Designing a minibinder against a DUF3144 domain-containing protein

The starting design is a 69-residue minibinder with three helices, modelled against a DUF3144 domain-containing protein from Thioalkalivibrio. The structures are computed, and every change in binding described here is a prediction, not a measurement.

Target sequence: MSAQDNAPSISELSTRFIELANQIKDEGVDVKRVSSALMQASAIYATYAAAGNQGYLQESGVKRVADVYLNGLREIQKVKKASAEQEGLKARESTAPTPVDGGGESGDR

Starting binder: SDLIEKVQSIAEKYVKKNISDAEEKQAMDELEKAIEDAKKNGEASNEDIVIAKLIAGFTDAIIRLRKNQ

Predicted structure:
Amino acid sequence: MSAQDNAPSISELSTRFIELANQIKDEGVDVKRVSSALMQASAIYATYAAAGNQGYLQESGVKRVADVYLNGLREIQKVKKASAEQEGLKARESTAPTPVDGGGESGDR
Amino acid sequence: SDLIEKVQSIAEKYVKKNISDAEEKQAMDELEKAIEDAKKNGEASNEDIVIAKLIAGFTDAIIRLRKNQ
């Protein structure tokens, strides 16, 4: 049985990285710092995977890797936006309309 | 490249809506097969293989994100 037949899926690998990121965050590292570190690590490893330890990407290769990330990030936003809008609609549909009046304590009428 | 176009075509077929666990597995199997065939045939550069694997990973992430919503 070859190592490729027993290799973890990309989903399993991605989950392991996210779990490690969450562990670092739970140890007290700010989530934005963790996110920055992941982005840095990804860029270094993409170069290694494509060009080897001592190689580099030509500008066209840099752009191609960046475009995959850009497109993927955009798709993630589309999914999250749709989900947020759906949750907003569900919340609005589950509550009876409230008549508008000026009774609030903050006075923003 | 032919591999990138094929992988993108497969990805587009599966990311537009919620799909079943069986359809997700089929999608990932199709992506893996496309990449392995290109490697076996020697028709894809190492860069193209990396790009294709990145597209496949984001495809799976999008499918899973939709299912967890």

The binder lays its third helix along a largely helical target surface. At one end, binder E47 and D48 form salt bridges with target R64, and binder V50 rests on target A49 and A50. In the middle, binder I51, L54, I55 and F58 gather around target V68. Farther along, binder I62, L65, R66 and Q69 cover the target from E75 to S83. The binder has its own R64, which hydrogen-bonds to target S11. All swaps are in the binder, and each step is made on, and compared with, the best design so far.

Step 1. V50L with F58H, both in helix 3, is predicted to be very harmful. Binder V50 sits on target A49 and A50, and binder F58 on target V68, Y69 and G72, but the variant cannot be placed reliably. A polar histidine may suit that nonpolar patch poorly, although the two swaps cannot be separated here.

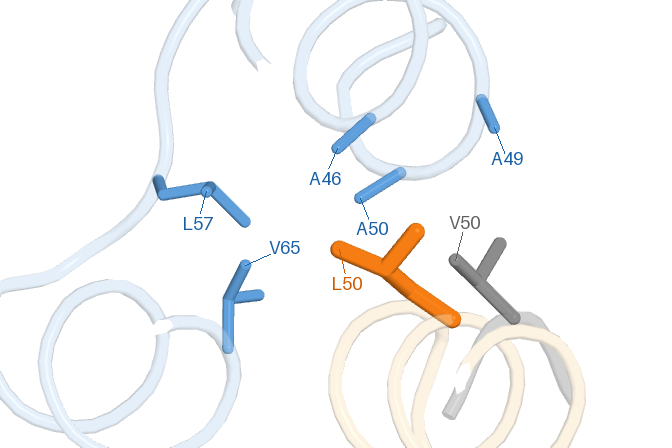
V50L near target A46, A49 and A50, with the old side chain in gray, the new one in orange and target residues in blue. These views use one predicted model apiece and draw its polar contacts as dashes; some don't hold up in repeat predictions, and the text doesn't count them.

Step 2. R64Q, in helix 3, is predicted to be harmful. The binder's arginine lies against target S11 and hydrogen-bonds to it, whereas with glutamine the binding pose is uncertain. Glutamine can also donate hydrogen bonds, so the arginine's greater reach or its charge may be what matters.

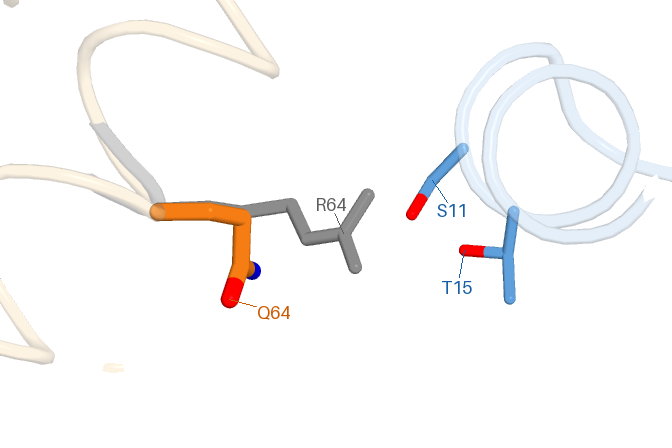
R64Q, with the variant laid onto the earlier design's pose, beside target S11 and T15.

Step 3. Making N46D and E47D together in helix 3 is predicted to do great harm. Binder N46 only grazes target A50, while binder E47 leans on target R64 and pairs with its charge. The variant has no dependable pose. The shorter D47 might fall short of the arginine, or the added charge at 46 might be unwelcome beside an alanine.

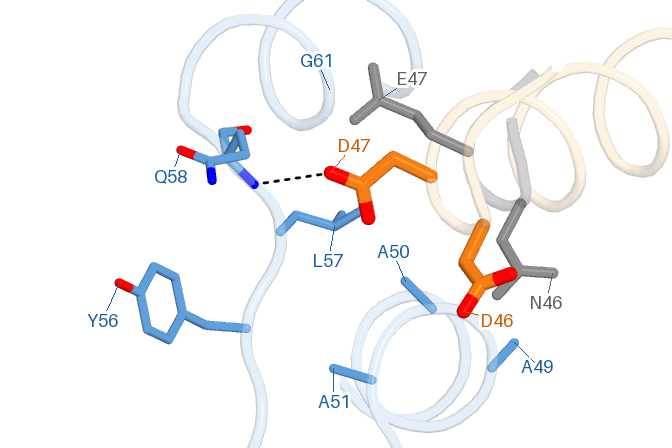
E47D and N46D, with target A49, A50, L57 and G61.

Step 4. K53Y, in helix 3, is predicted to be helpful. The lysine has no lasting contact, but the tyrosine settles against target I10, plausibly because its ring gives the isoleucine a broad nonpolar face. Binder N46 also closes onto target A50, and binder D60 onto target S11. This becomes the best design so far.

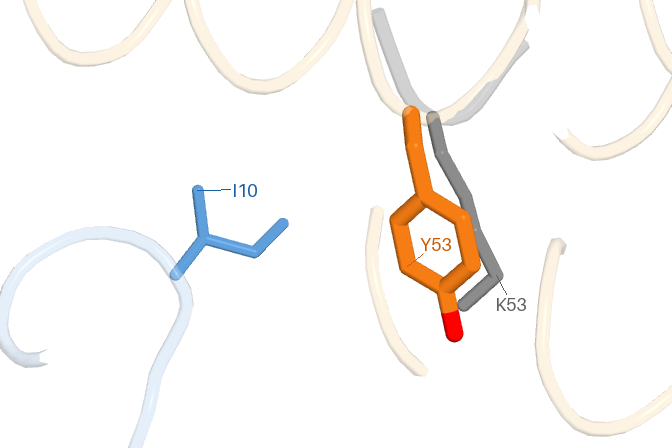
K53Y beside target I10.

Step 5. The prediction for L65K, late in helix 3, is that it is harmful. Binder L65 rests on target I76. The lysine lies on target V79 instead and brings its positive charge near target K80, while binder I62 also loses target I76. Charge repulsion and lost hydrophobic contact are both likely costs.

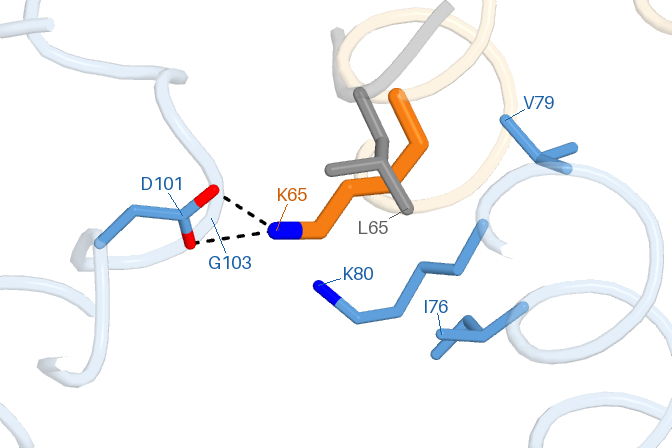
L65K among target I76, V79 and K80.

Step 6. E32D in helix 2 and F58T in helix 3 are together predicted to be harmful. In the best design so far, binder E32 lies against target I10 and hydrogen-bonds to its backbone, but aspartate hardly reaches it. Binder F58 spans target V68, Y69, G72 and I76, of which threonine keeps only G72. Both replacements are smaller, and either could leave a costly gap.

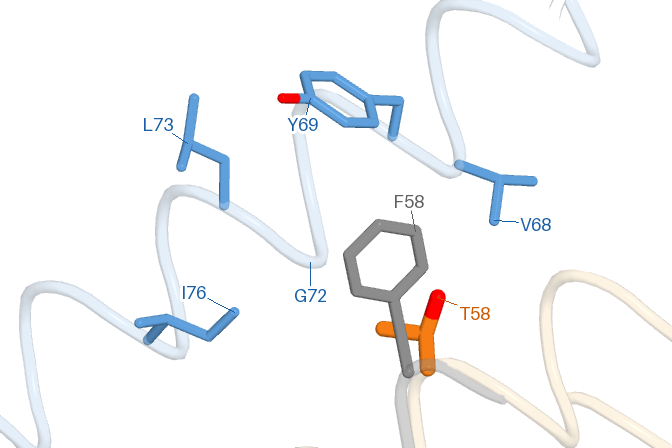
F58T facing target V68, Y69, G72 and I76.

Step 7. I55M, in helix 3, is predicted to be harmless, with no real gain either. Methionine rests on target V68 just as isoleucine does, suggesting that the position tolerates different nonpolar shapes. The swap is not kept.

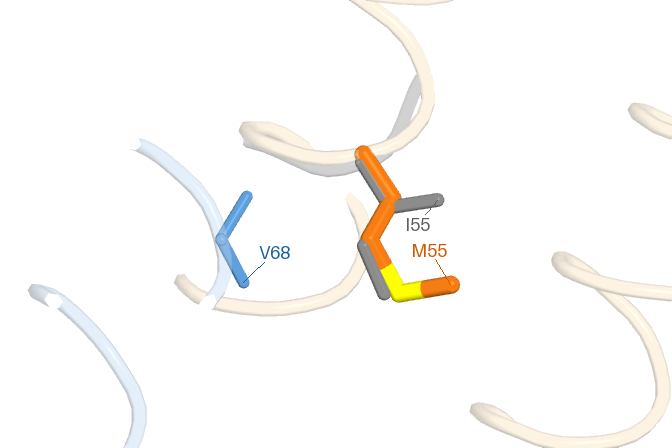
I55M next to target V68.

Step 8. Paired in helix 3, V50L and I55L are predicted to be helpful. Binder position 50 shifts from target A49 and A50 to target A46 and A50, while binder L55 keeps the contact with target V68. Binder R64 gains a hydrogen bond to the backbone of target S11. The longer leucine at 50 may fill the space over the alanines better, though the gain belongs to the pair, and both are carried forward. In hindsight, F58H is the likelier culprit in step 1.

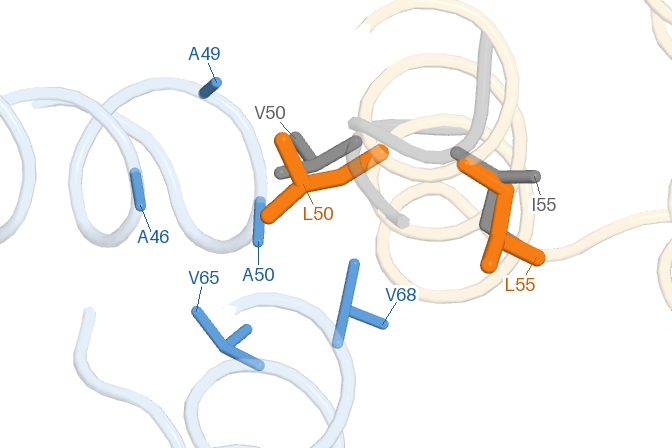
V50L and I55L, with target A46, A49, A50, V65 and V68.

Step 9. I51D, in helix 3, is predicted to be severely harmful. Binder I51 fits against target R64, V65 and V68. Aspartate makes a salt bridge with the arginine but leaves both valines, and binder E47 no longer lies against that arginine. A new charge pair apparently cannot make up for hydrophobic contact here.

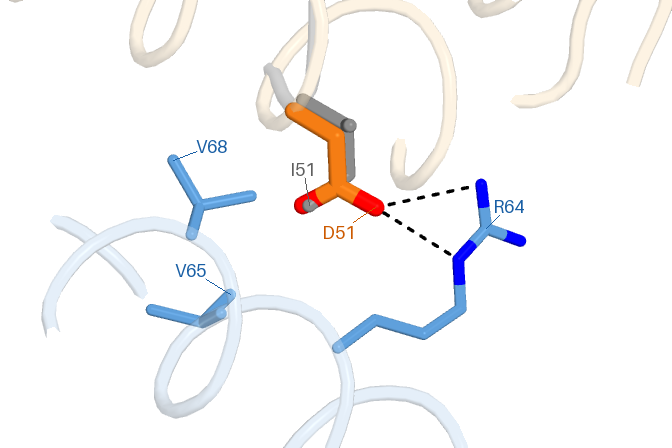
I51D with target R64, V65 and V68.

Step 10. V15K in helix 1, E24H in helix 2 and I49V in helix 3 are predicted to be helpful as a set. None of the old side chains holds a contact with the target, and neither do binder H24 and V49. Binder K15, however, forms a salt bridge with target E75. Binder M28 also meets target I10, and binder E12 comes near the like charge of target E75. The bridge is the most visible explanation, but it is not tested alone. All three swaps join the best design so far.

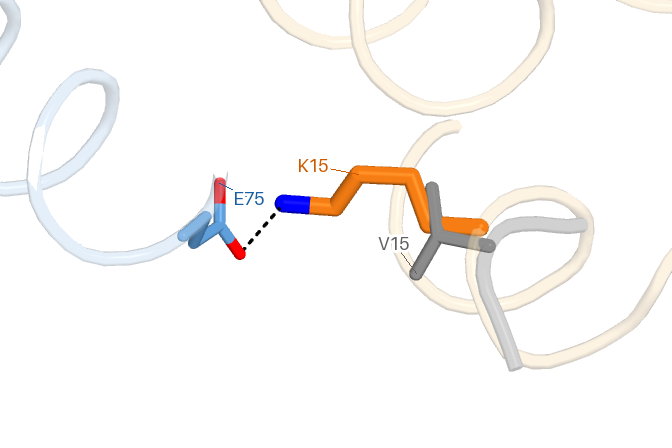
V15K beside target E75.

Step 11. For Y53W, L54F and I62K, all in helix 3, the predicted effect is very harmful. Binder Y53 by now only brushes target I10, as does tryptophan, and binder F54 keeps the leucine's partners, target V65 and V68. Binder I62 covers target E75, I76 and V79, but lysine retains only E75. Binder E12 and K15 lose target E75, and binder M28 loses target I10. The lost hydrophobic cover may be responsible, as may crowding by the larger rings.

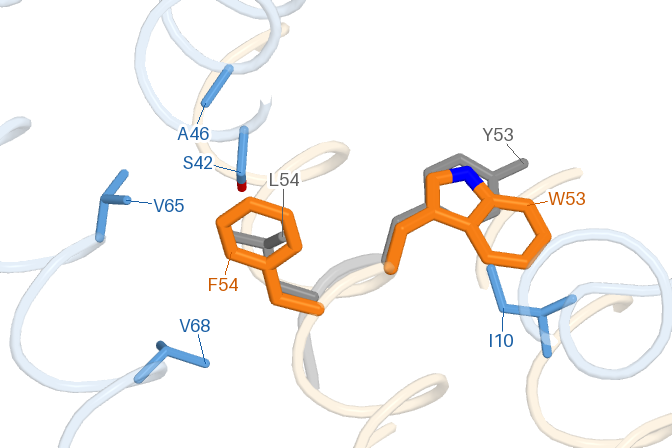
L54F and Y53W, with target I10, A46, V65 and V68.

Step 12. Great harm is predicted from E47Q with I51W in helix 3. Binder E47 touches target L57 and forms a salt bridge with target R64, whereas neutral glutamine keeps only L57. Tryptophan at 51 holds target R64 and V68 but misses V65, and binder L55 comes off target V68. The ring may be too bulky, though the broken bridge could matter as much.

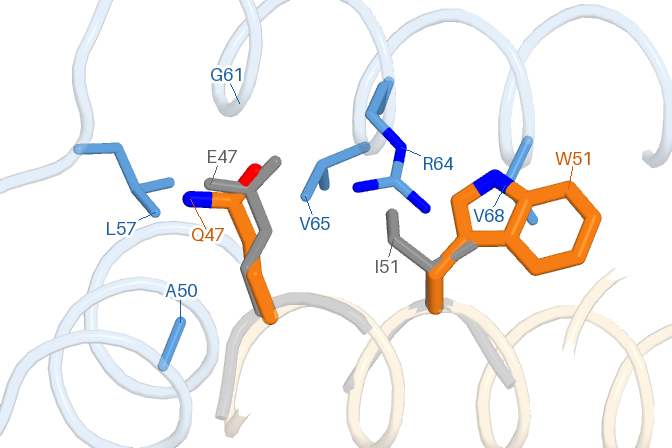
E47Q and I51W near target L57, R64, V65 and V68.

Step 13. L54Q, R64A and L65S, all in helix 3, are predicted to be harmful. Glutamine at 54 only skims target A46, V65 and V68, where leucine sits firmly on the valines. Alanine drops binder R64's hydrogen bonds to target S11 and T15. Serine keeps only target V79 of the I76, V79 and K80 that binder L65 now covers. Binder L50 also loses target A50, and binder I62 loses target V79. Any of the three swaps could contribute.

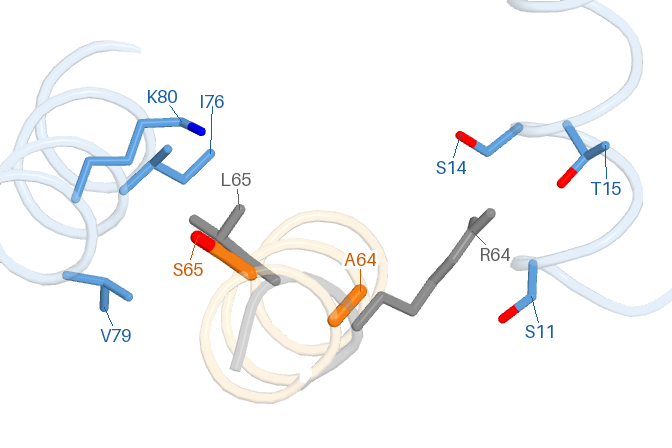
L65S and R64A, with target S11, T15, I76, V79 and K80.

Step 14. The helix 3 pair I51N and D60N is predicted to be strongly harmful. Asparagine at 51 keeps target V68 but loses target R64 and V65. Binder N60 stays on target S11 and adds a hydrogen bond, while binder R64 loses its bond to that serine's backbone. Binder L50 and L65 slip off target A50 and V79, respectively. Given step 9, a polar residue at 51 is the likelier cause.

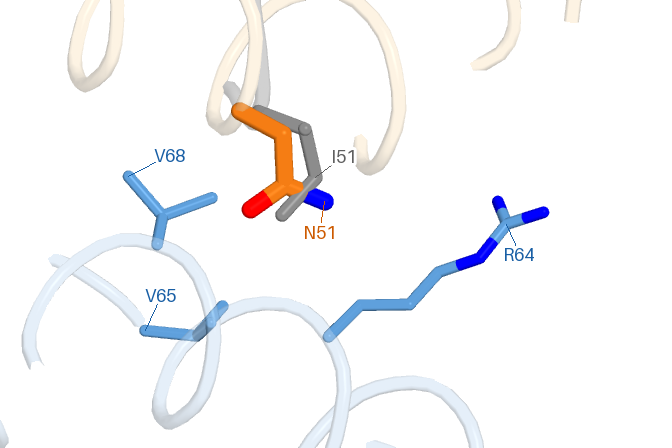
I51N facing target R64, V65 and V68.

Step 15. E32D in helix 2, combined with D48E and L65Y in helix 3, is predicted to be very harmful. Binder position 32 loses target I10, as does binder M28. The salt bridge from binder D48 to target R64 fades to a glancing contact with glutamate, and tyrosine at 65 keeps target I76 and K80 but not V79. Binder E47 and L50 also loosen. Both acid swaps preserve charge, so side-chain length may matter, though the tyrosine could share the blame.

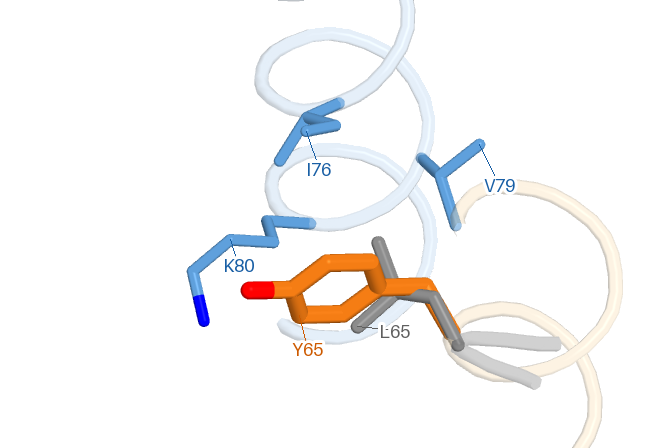
L65Y against target I76, V79 and K80.

Step 16. E12V in helix 1, M28R in helix 2 and D48Q in helix 3 are predicted to do great harm. Valine removes binder E12's like-charge approach to target E75. Arginine at 28 gives up the methionine's hold on target I10 and only grazes target S11, and binder E32 leaves target I10 too. Binder Q48 makes no salt bridge with target R64, and binder E47 loses its own. These losses seem to outweigh any relief from repulsion.

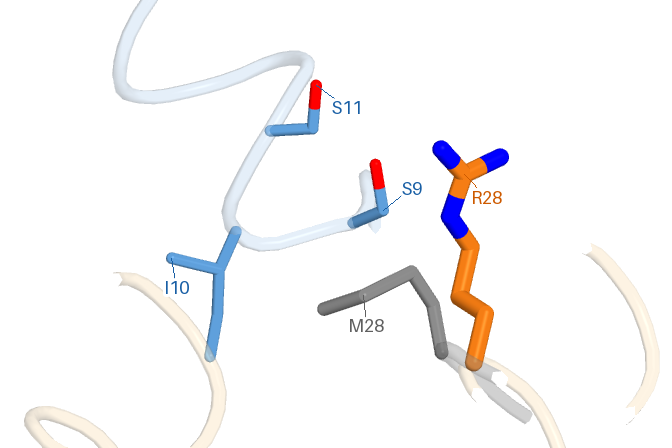
M28R near target S9, I10 and S11.

Step 17. Together, D48W, I51R and R64H in helix 3 are predicted to be harmful. Tryptophan loses binder D48's salt bridge, and histidine loses binder R64's hydrogen bonds to target S11 and T15. Arginine at 51 leaves target V65 and V68 and sits against the like-charged target R64. Binder M28, E47 and L50 also shed contacts. Trading attraction for repulsion at the target's arginine probably contributes.

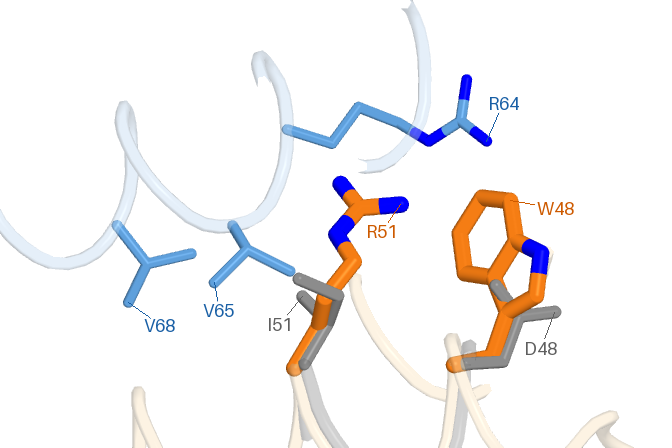
I51R and D48W, with target R64, V65 and V68.

Step 18. The predicted effect of K15R in helix 1, with N46K and F58H in helix 3, is harmful. Binder R15 preserves the salt bridge to target E75, and binder K46 stays on target A50. Histidine at 58 hydrogen-bonds to target E75 and keeps target G72, but loses the phenylalanine's contacts with target V68, Y69 and I76. Binder E12 is no longer near target E75. In line with steps 1 and 6, the change at 58 is the main suspect.

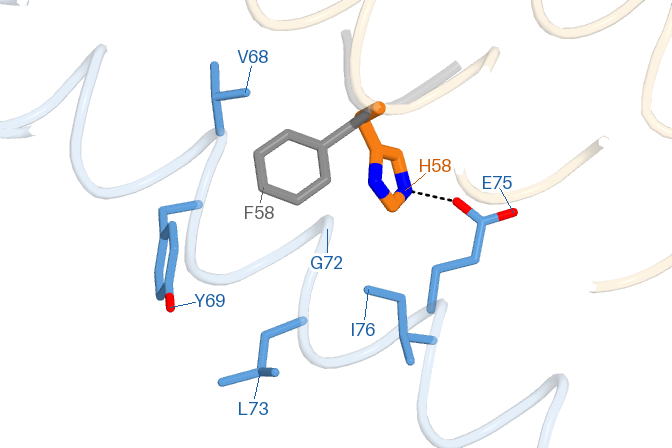
F58H with target V68, Y69, G72, E75 and I76.

Step 19. R64L, in helix 3, is predicted to be harmful. Leucine scarcely meets target S11 and cannot replace the arginine's hydrogen bonds to target S11 and T15. These hydroxyl-bearing residues appear to need a long hydrogen-bond donor opposite them.

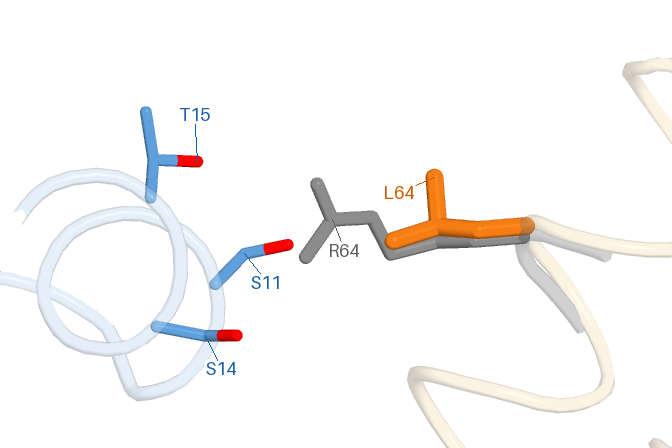
R64L beside target S11, S14 and T15.

The best design overall comes from step 10 and carries V15K, E24H, I49V, V50L, K53Y and I55L. It is predicted to bind far better than the start, and its interface is modelled with confidence.

Final binder: SDLIEKVQSIAEKYKKKNISDAEHKQAMDELEKAIEDAKKNGEASNEDVLIAYLLAGFTDAIIRLRKNQ

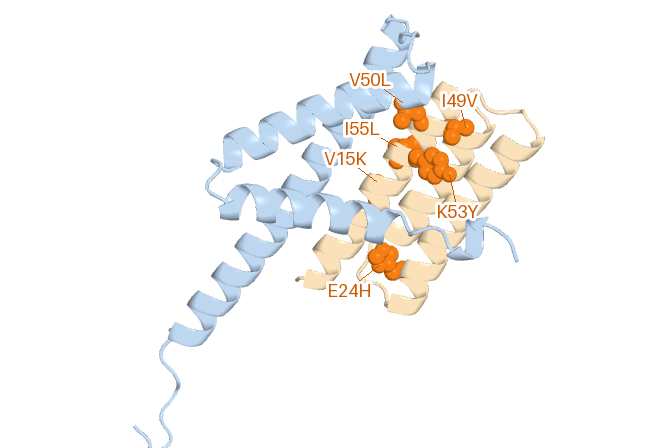
The whole final complex, with the target in pale blue, the binder in pale orange and the side chains that differ from the start as orange spheres.

The predictions favor a continuous nonpolar face on binder helix 3: leucine at 50 over target A46 and A50, I51 and L54 on target V65 and V68, F58 across target V68 to I76, and I62 and L65 over target I76 and V79. Binder position 55 accepts isoleucine, methionine or leucine. Tyrosine is favored over lysine at binder position 53, although its contact with target I10 fades, and binder M28 and E32 cover that residue in the final design.

Around this face, the predictions favor binder E47 and D48 opposite target R64, a lysine at binder position 15 opposite target E75, and arginine at binder position 64 reaching target S11 and T15. The evidence for that arginine is the firmest, since both single replacements are predicted to be harmful, while the other three rest on grouped swaps.

The predictions disfavor charged or polar side chains in the nonpolar face, especially at binder positions 51 and 58, even when they add a salt bridge or hydrogen bond. They also argue against positive charge beside target R64 or K80 and, less certainly, against bulky rings at binder positions 51, 54 and 65 or altered acid lengths at binder positions 32, 47 and 48.